Researcher: The target is a DUF4440 domain-containing protein from Eubacteriales Family XII. Incertae Sedis. Our nanobody covers a largely hydrophobic patch of helices and strands, along with the polar loops beside it.

Target sequence: MERSLDQIRKDIDKGNAKWIQAWKNQDSVALSNAFHPNGAILTDGGAMMHGRKEIAEGIGQTMKRIGRAVFTIETIDVYHVDGDIYEKGKYTLTTEHTEDSSGNFVVVWKYGEDGELYFYRDIGI

Starting nanobody: QVQLQESGGGLVQAGGSLRLSCAGSGRTFSRYILAWFRQAPGKEREFVSSIGKSGGGTVYRDSVKGRFTIARDNAANAVYLQMNSLKPEDTAVYYCAAYNPRLYSDYWGQGTQVTVSS

Modelled complex:
């Protein structure tokens, strides 16, 4: 099924909202469910978490160690290439212990078999 | 890939001062929130102070405000904790941390002992 850019943008907003809420609630299972079943995170330390189980376990430990994180996300650009969707965006971050951390990101999204849009590749650089 | 090493701990009399340092290797500190935590025997680890990526946004545990100062030097890949007017209650192992939730990363040092004698 072909999807318009407007629909893709709405689906990205939905996925970003799930990811944001999961960090706010310190809910690693909810965070992992925002990822495609074959999704992966490559951390900036070089470790890879592949699939929802590894993501939930790995991020769950991080959430326990560093506590609640509150993000905002602004989508800047979206590109659609051969069923993969690239999002360039900006984030802000507040934690219990600091305010006004911000940065840019690029992530890859992919539609699942259920027709929902999921994070597919997130590289922490 | 980030390794952290604390130094500067030791034994000091109440009312004295110490300066802790934490050196990073691997990636530069510039993308991380930096913090100090401490843990006394038989107690849970507790937050002491943090400093944001740009060097602003410092936060202090209430009991150390006005006595402790956190600073970062991204060129030296280091974070410091100046501890003045030390009290026996400040006795603990002090740990430095570097973290960024957006990068799914948190790194911790092995700790340095601070002992404040009355």

Modeller: Residues are numbered sequentially along each chain, without an antibody scheme. All structures and binding changes here are computed predictions, not observations.

Researcher: The binder's Ser105, in CDR3, hydrogen-bonds to target Asp44. What would you anticipate from S105R?

Modeller: A large predicted decline, with no reliable bound pose. Arginine could in principle pair with aspartate, but this long, charged side chain probably cannot be accommodated here.

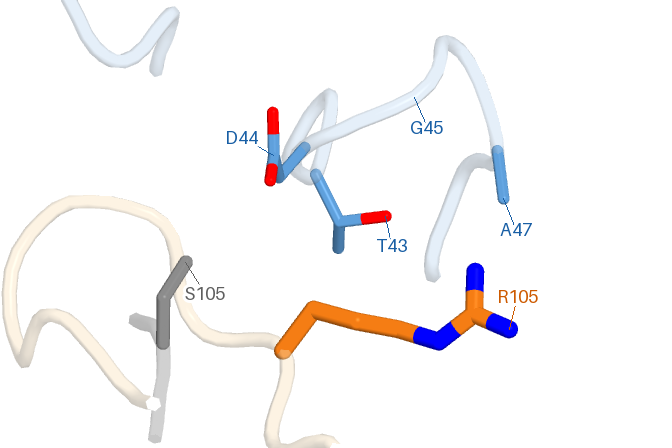
S105R near target Thr43, Asp44 and Gly45, with the old side chain gray, the new one orange and target residues blue. Only one of the repeated predictions is pictured each time, with dashes for its possible hydrogen bonds; the text follows the consensus of the predictions, so the two can differ.

Researcher: Arg102 in CDR3 lies against the target's Trp19, Phe71, Tyr91 and Phe105 and forms a salt bridge with Asp122. Does R102L improve complementarity?

Modeller: No, predicted binding is far worse, and the pose becomes uncertain. Leucine suits aromatic neighbours, but lacks the reach and charge that likely anchor arginine to Asp122.

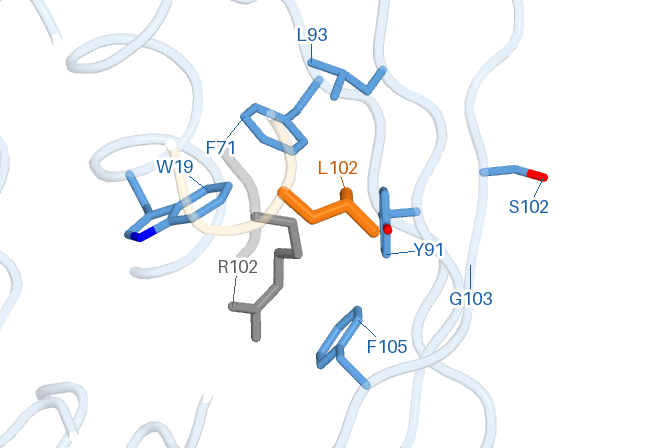
R102L laid onto the earlier pose, among target Trp19, Phe71, Tyr91 and Phe105.

Researcher: Arg31 in CDR1 rests on target Ile125 and hydrogen-bonds to its backbone. Does R31K make a better or worse binder?

Modeller: Neither; it is predicted to stay comparable. Lysine only grazes Asp44 and Ile125, suggesting that arginine's hydrogen bond contributes little.

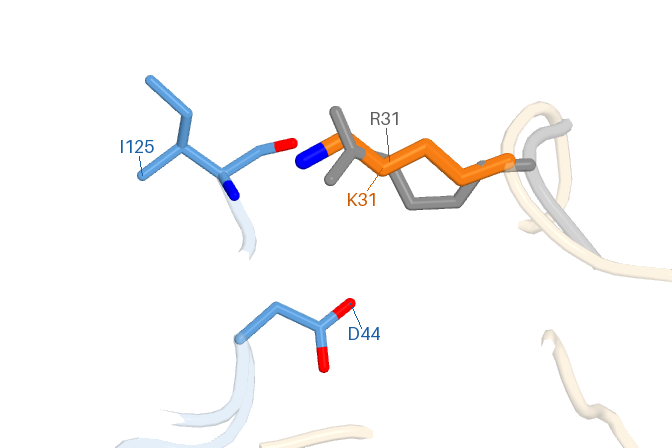
R31K beside target Asp44 and Ile125.

Researcher: Asp106 in CDR3 touches target Arg65 and Ile66, with a salt bridge to the arginine. Should I worry about D106E?

Modeller: Yes, binding is predicted to worsen. Glutamate keeps the salt bridge but leaves Ile66, and the binder's Leu103 and Ser105 lose contact with Asp44. The extra methylene may displace the loop.

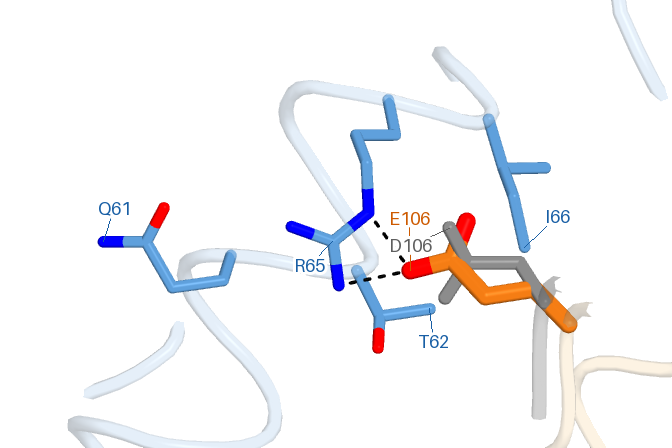
D106E beside target Arg65 and Ile66.

Researcher: Lys53 in CDR2 hydrogen-bonds to target Ser101 and the backbone of Ser102. What do you expect from K53Q?

Modeller: A predicted improvement, making this the working design. Glutamine keeps both bonds, packs against Ser101 and adds a backbone-to-backbone bond with Asp100. A neutral amide, able to donate and accept hydrogen bonds, may fit this polar edge better.

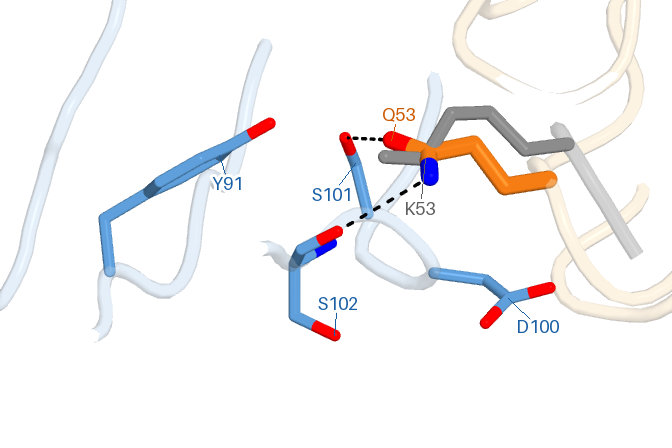
K53Q with target Asp100, Ser101 and Ser102.

Researcher: Tyr104 in CDR3 contacts target Trp19, Trp23, Ile41, Ile59 and Asp122, hydrogen-bonding to Trp19 and Asp122. Does Y104E improve the fit?

Modeller: No, predicted binding falls sharply, and no convincing pose emerges. The mutation removes the ring and would probably put a negative charge among hydrophobic residues, next to another acid.

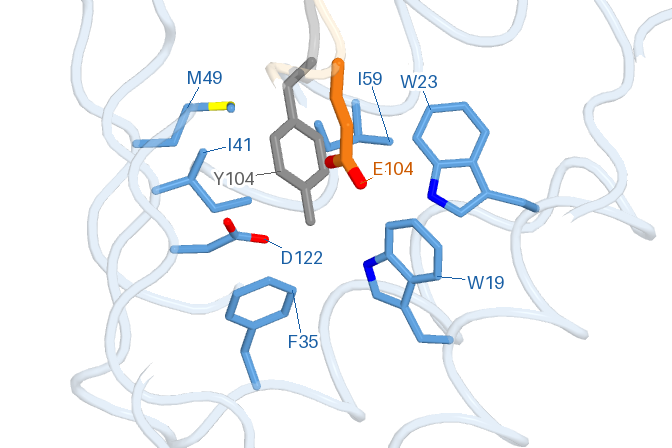
Y104E laid onto the earlier pose, among target Trp19, Trp23, Ile41, Ile59 and Asp122.

Researcher: Pro101 in CDR3 nestles against target Trp23, Ile66, Ala69, Phe71 and Leu93. Is the P101A design better or worse?

Modeller: Worse, by prediction. Alanine retains only Trp23 and Phe71. Proline's ring likely both fills this hydrophobic hollow and stiffens the loop.

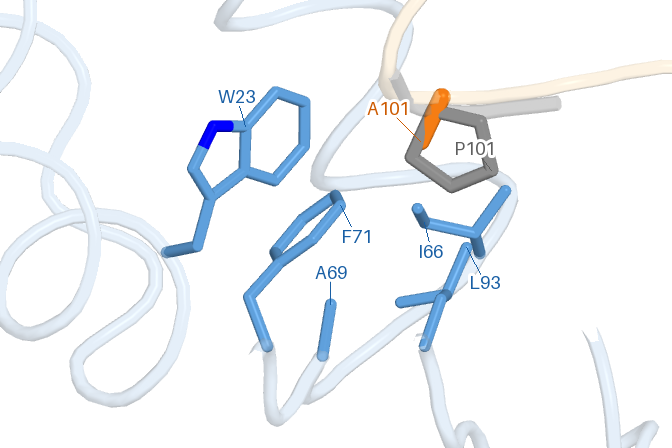
P101A among target Trp23, Ile66, Ala69, Phe71 and Leu93.

Researcher: Tyr99 in CDR3 leans on target Ile66. Could Y99L wreck binding?

Modeller: Yes, it is predicted to be far worse. Leucine makes no lasting target contact, and the binder's Gln53, Gly57 and Pro101 each lose an interaction. The ring may brace the binding loops, which its modest target contact would not reveal.

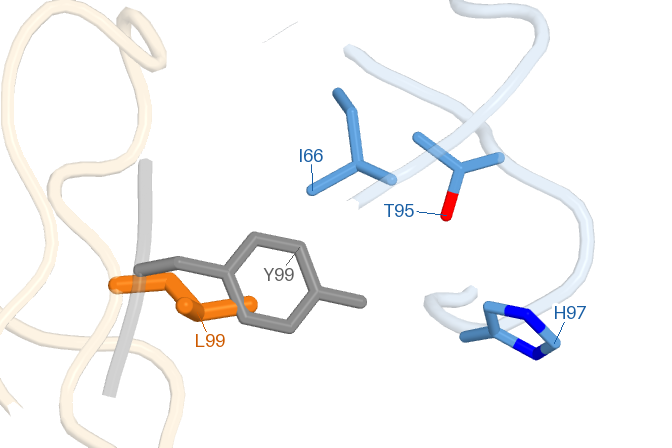
Y99L near target Ile66, Thr95 and His97.

Researcher: Gly52 in CDR2 only brushes target Thr98 and Asp100. What would you anticipate from G52N?

Modeller: A predicted gain, so the working design becomes G52N/K53Q. Asparagine packs against Asp100 and hydrogen-bonds to the backbone of Glu99 and Asp100. Elsewhere, the binder's Tyr99 trades its Ile66 contact for a bond to Thr98. The short amide probably fills unused space and satisfies exposed backbone groups.

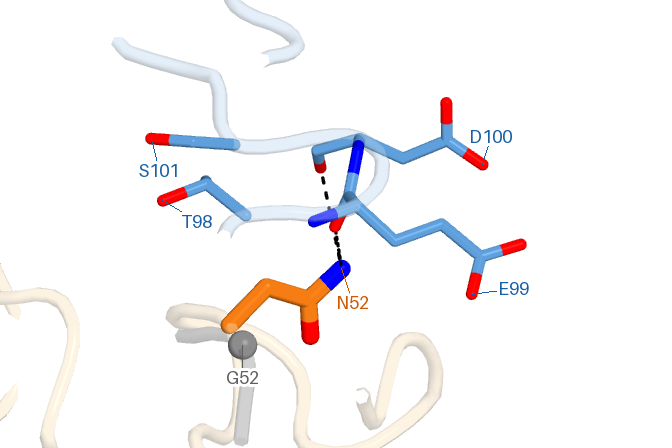
G52N beside target Thr98, Glu99 and Asp100.

Researcher: Ile33 in CDR1 sits against target Thr98 and Ser101. Does I33T improve complementarity?

Modeller: No, predicted binding is essentially unchanged, so isoleucine stays. Threonine hydrogen-bonds to Ser101, perhaps offsetting the lost packing while keeping a similarly branched shape.

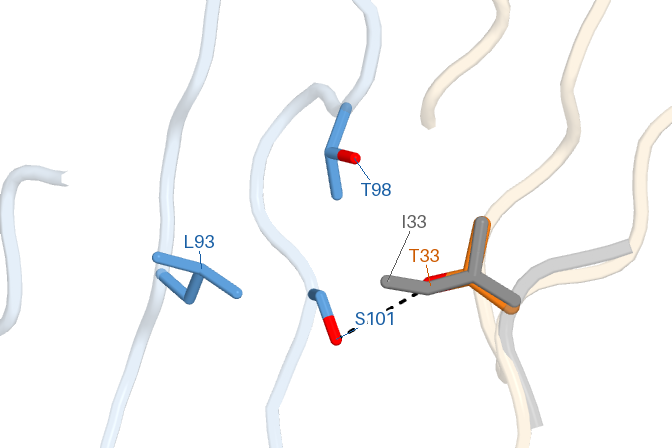
I33T near target Leu93, Thr98 and Ser101.

Researcher: With Ile33 still against Thr98 and Ser101, is I33K better or worse?

Modeller: Far worse in the prediction. Lysine hydrogen-bonds to Thr98 and the backbone of Leu93 and Glu99, but the binder's Asn52 and Val59 lose contacts with Glu99 and Asp100. Burying a charge and disturbing CDR2 may cost more than the new bonds repay.

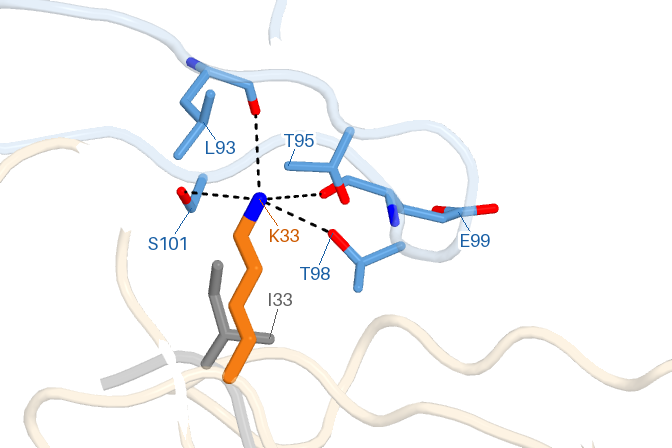
I33K among target Leu93, Thr98, Glu99 and Ser101.

Researcher: In the working design, Ser105 now scarcely reaches target Asp44. Is S105Q a concern?

Modeller: No, it is predicted to leave binding about the same, and serine stays. Glutamine packs against Asp44 without evident benefit. Being neutral and shorter may explain why it is tolerated where arginine is not.

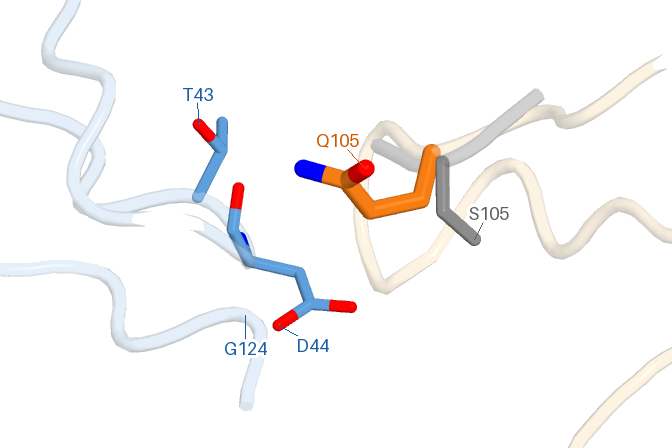
S105Q near target Thr43, Asp44 and Gly124.

Researcher: Gly57 in CDR2 just skims target Glu99. What do you expect from G57A?

Modeller: Essentially no predicted change, so glycine stays. Alanine touches Asp100, while the binder's Asn52 loses its bond to Glu99. The gains and losses around the interface may cancel.

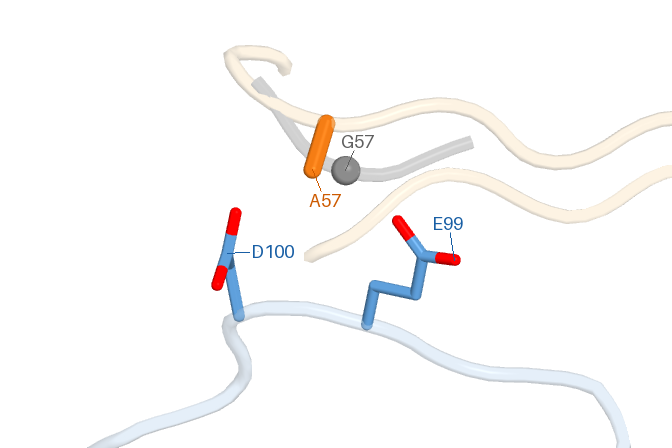
G57A beside target Glu99 and Asp100.

Researcher: Does I33L improve on isoleucine's fit against target Thr98 and Ser101?

Modeller: No, predicted binding worsens. Leucine touches the same two residues, so the contacts offer no clear explanation. Branching next to the backbone, shared by isoleucine and threonine but not leucine or lysine, may matter here.

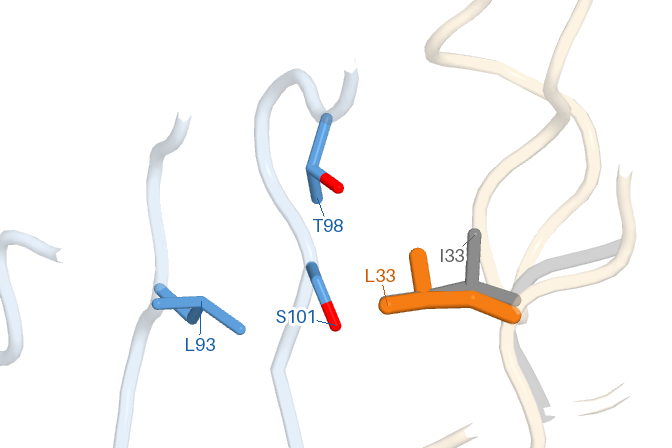
I33L near target Leu93, Thr98 and Ser101.

Researcher: Arg31 now makes only glancing contact with target Gly124 and Ile125. Does R31L make a better or worse binder?

Modeller: A better one, by prediction, and the mutation joins the working design. Leucine packs against Ile125, and a hydrogen bond to Asp44 passes from the binder's Tyr107 to its Thr28. That switch also occurs in the poorer I33L design, so the likelier reason is that a hydrophobic side chain suits Ile125 better than arginine or lysine.

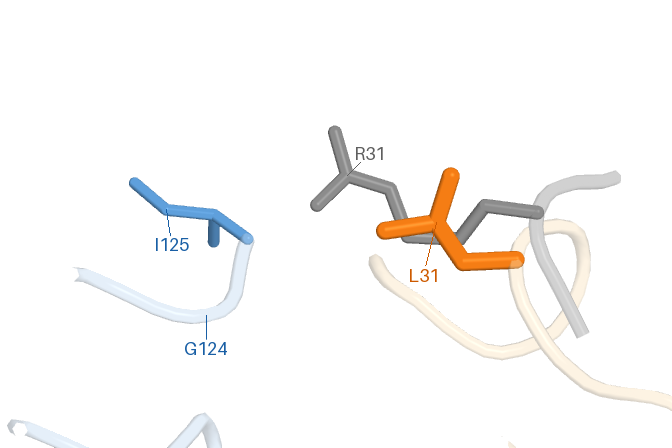
R31L beside target Gly124 and Ile125.

Researcher: Val59 in CDR2 lies against target His97, Thr98 and Glu99. Should I worry about V59R?

Modeller: Yes, binding is predicted to weaken. Arginine forms a salt bridge with Glu99 and a hydrogen bond to the Glu96 backbone, but leaves Thr98. In CDR1, Leu31 loses Ile125 and Thr28 loses Asp44, suggesting that the longer side chain shifts the whole binder.

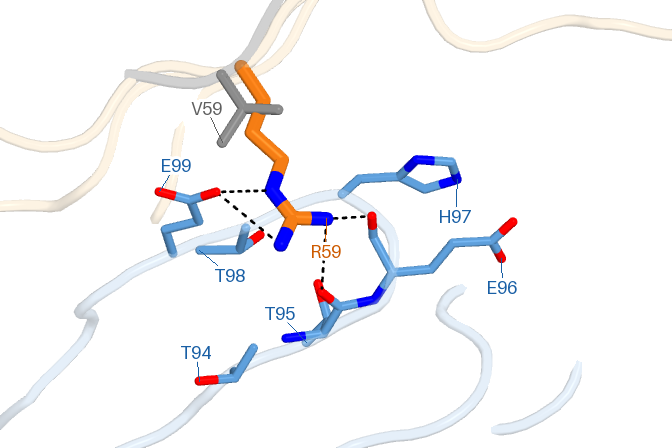
V59R along target Glu96, His97, Thr98 and Glu99.

Researcher: Which design comes out best?

Modeller: R31L/G52N/K53Q, which is predicted to bind far better than the starting nanobody and has a confidently modelled interface.

Final sequence: QVQLQESGGGLVQAGGSLRLSCAGSGRTFSLYILAWFRQAPGKEREFVSSINQSGGGTVYRDSVKGRFTIARDNAANAVYLQMNSLKPEDTAVYYCAAYNPRLYSDYWGQGTQVTVSS

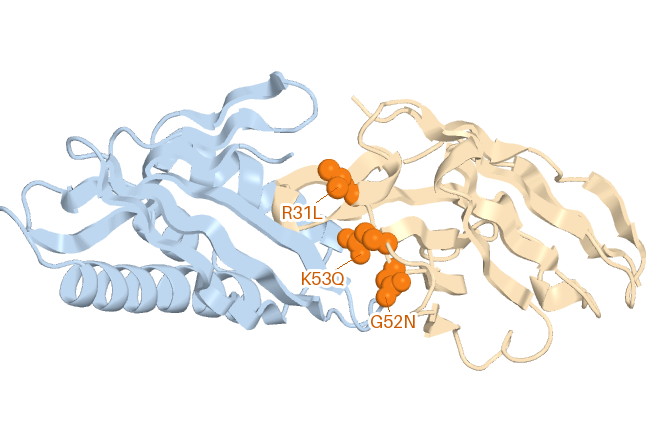
The final complex, with the target pale blue, the binder pale orange and side chains that differ from the start as orange spheres.

Researcher: What does this target want from a binder?

Modeller: The predictions favor a CDR3 core that fills the hydrophobic patch: Pro101 against target Trp23 and Phe71, with Arg102 and Tyr104 combining aromatic neighbours and polar bonds to target Asp122. They also favor the binder's aromatic Tyr99 and its short acidic Asp106, facing target Arg65.

Around that core, they favor neutral amides at binder positions 52 and 53 for the target's Glu99 to Ser102 stretch, leucine at 31 against Ile125, and compact, branched side chains at 33 and 59. They disfavor trimming the core residues, lengthening the acid at 106, or putting long, positively charged side chains at 33, 59 or 105, even where an acidic partner lies nearby.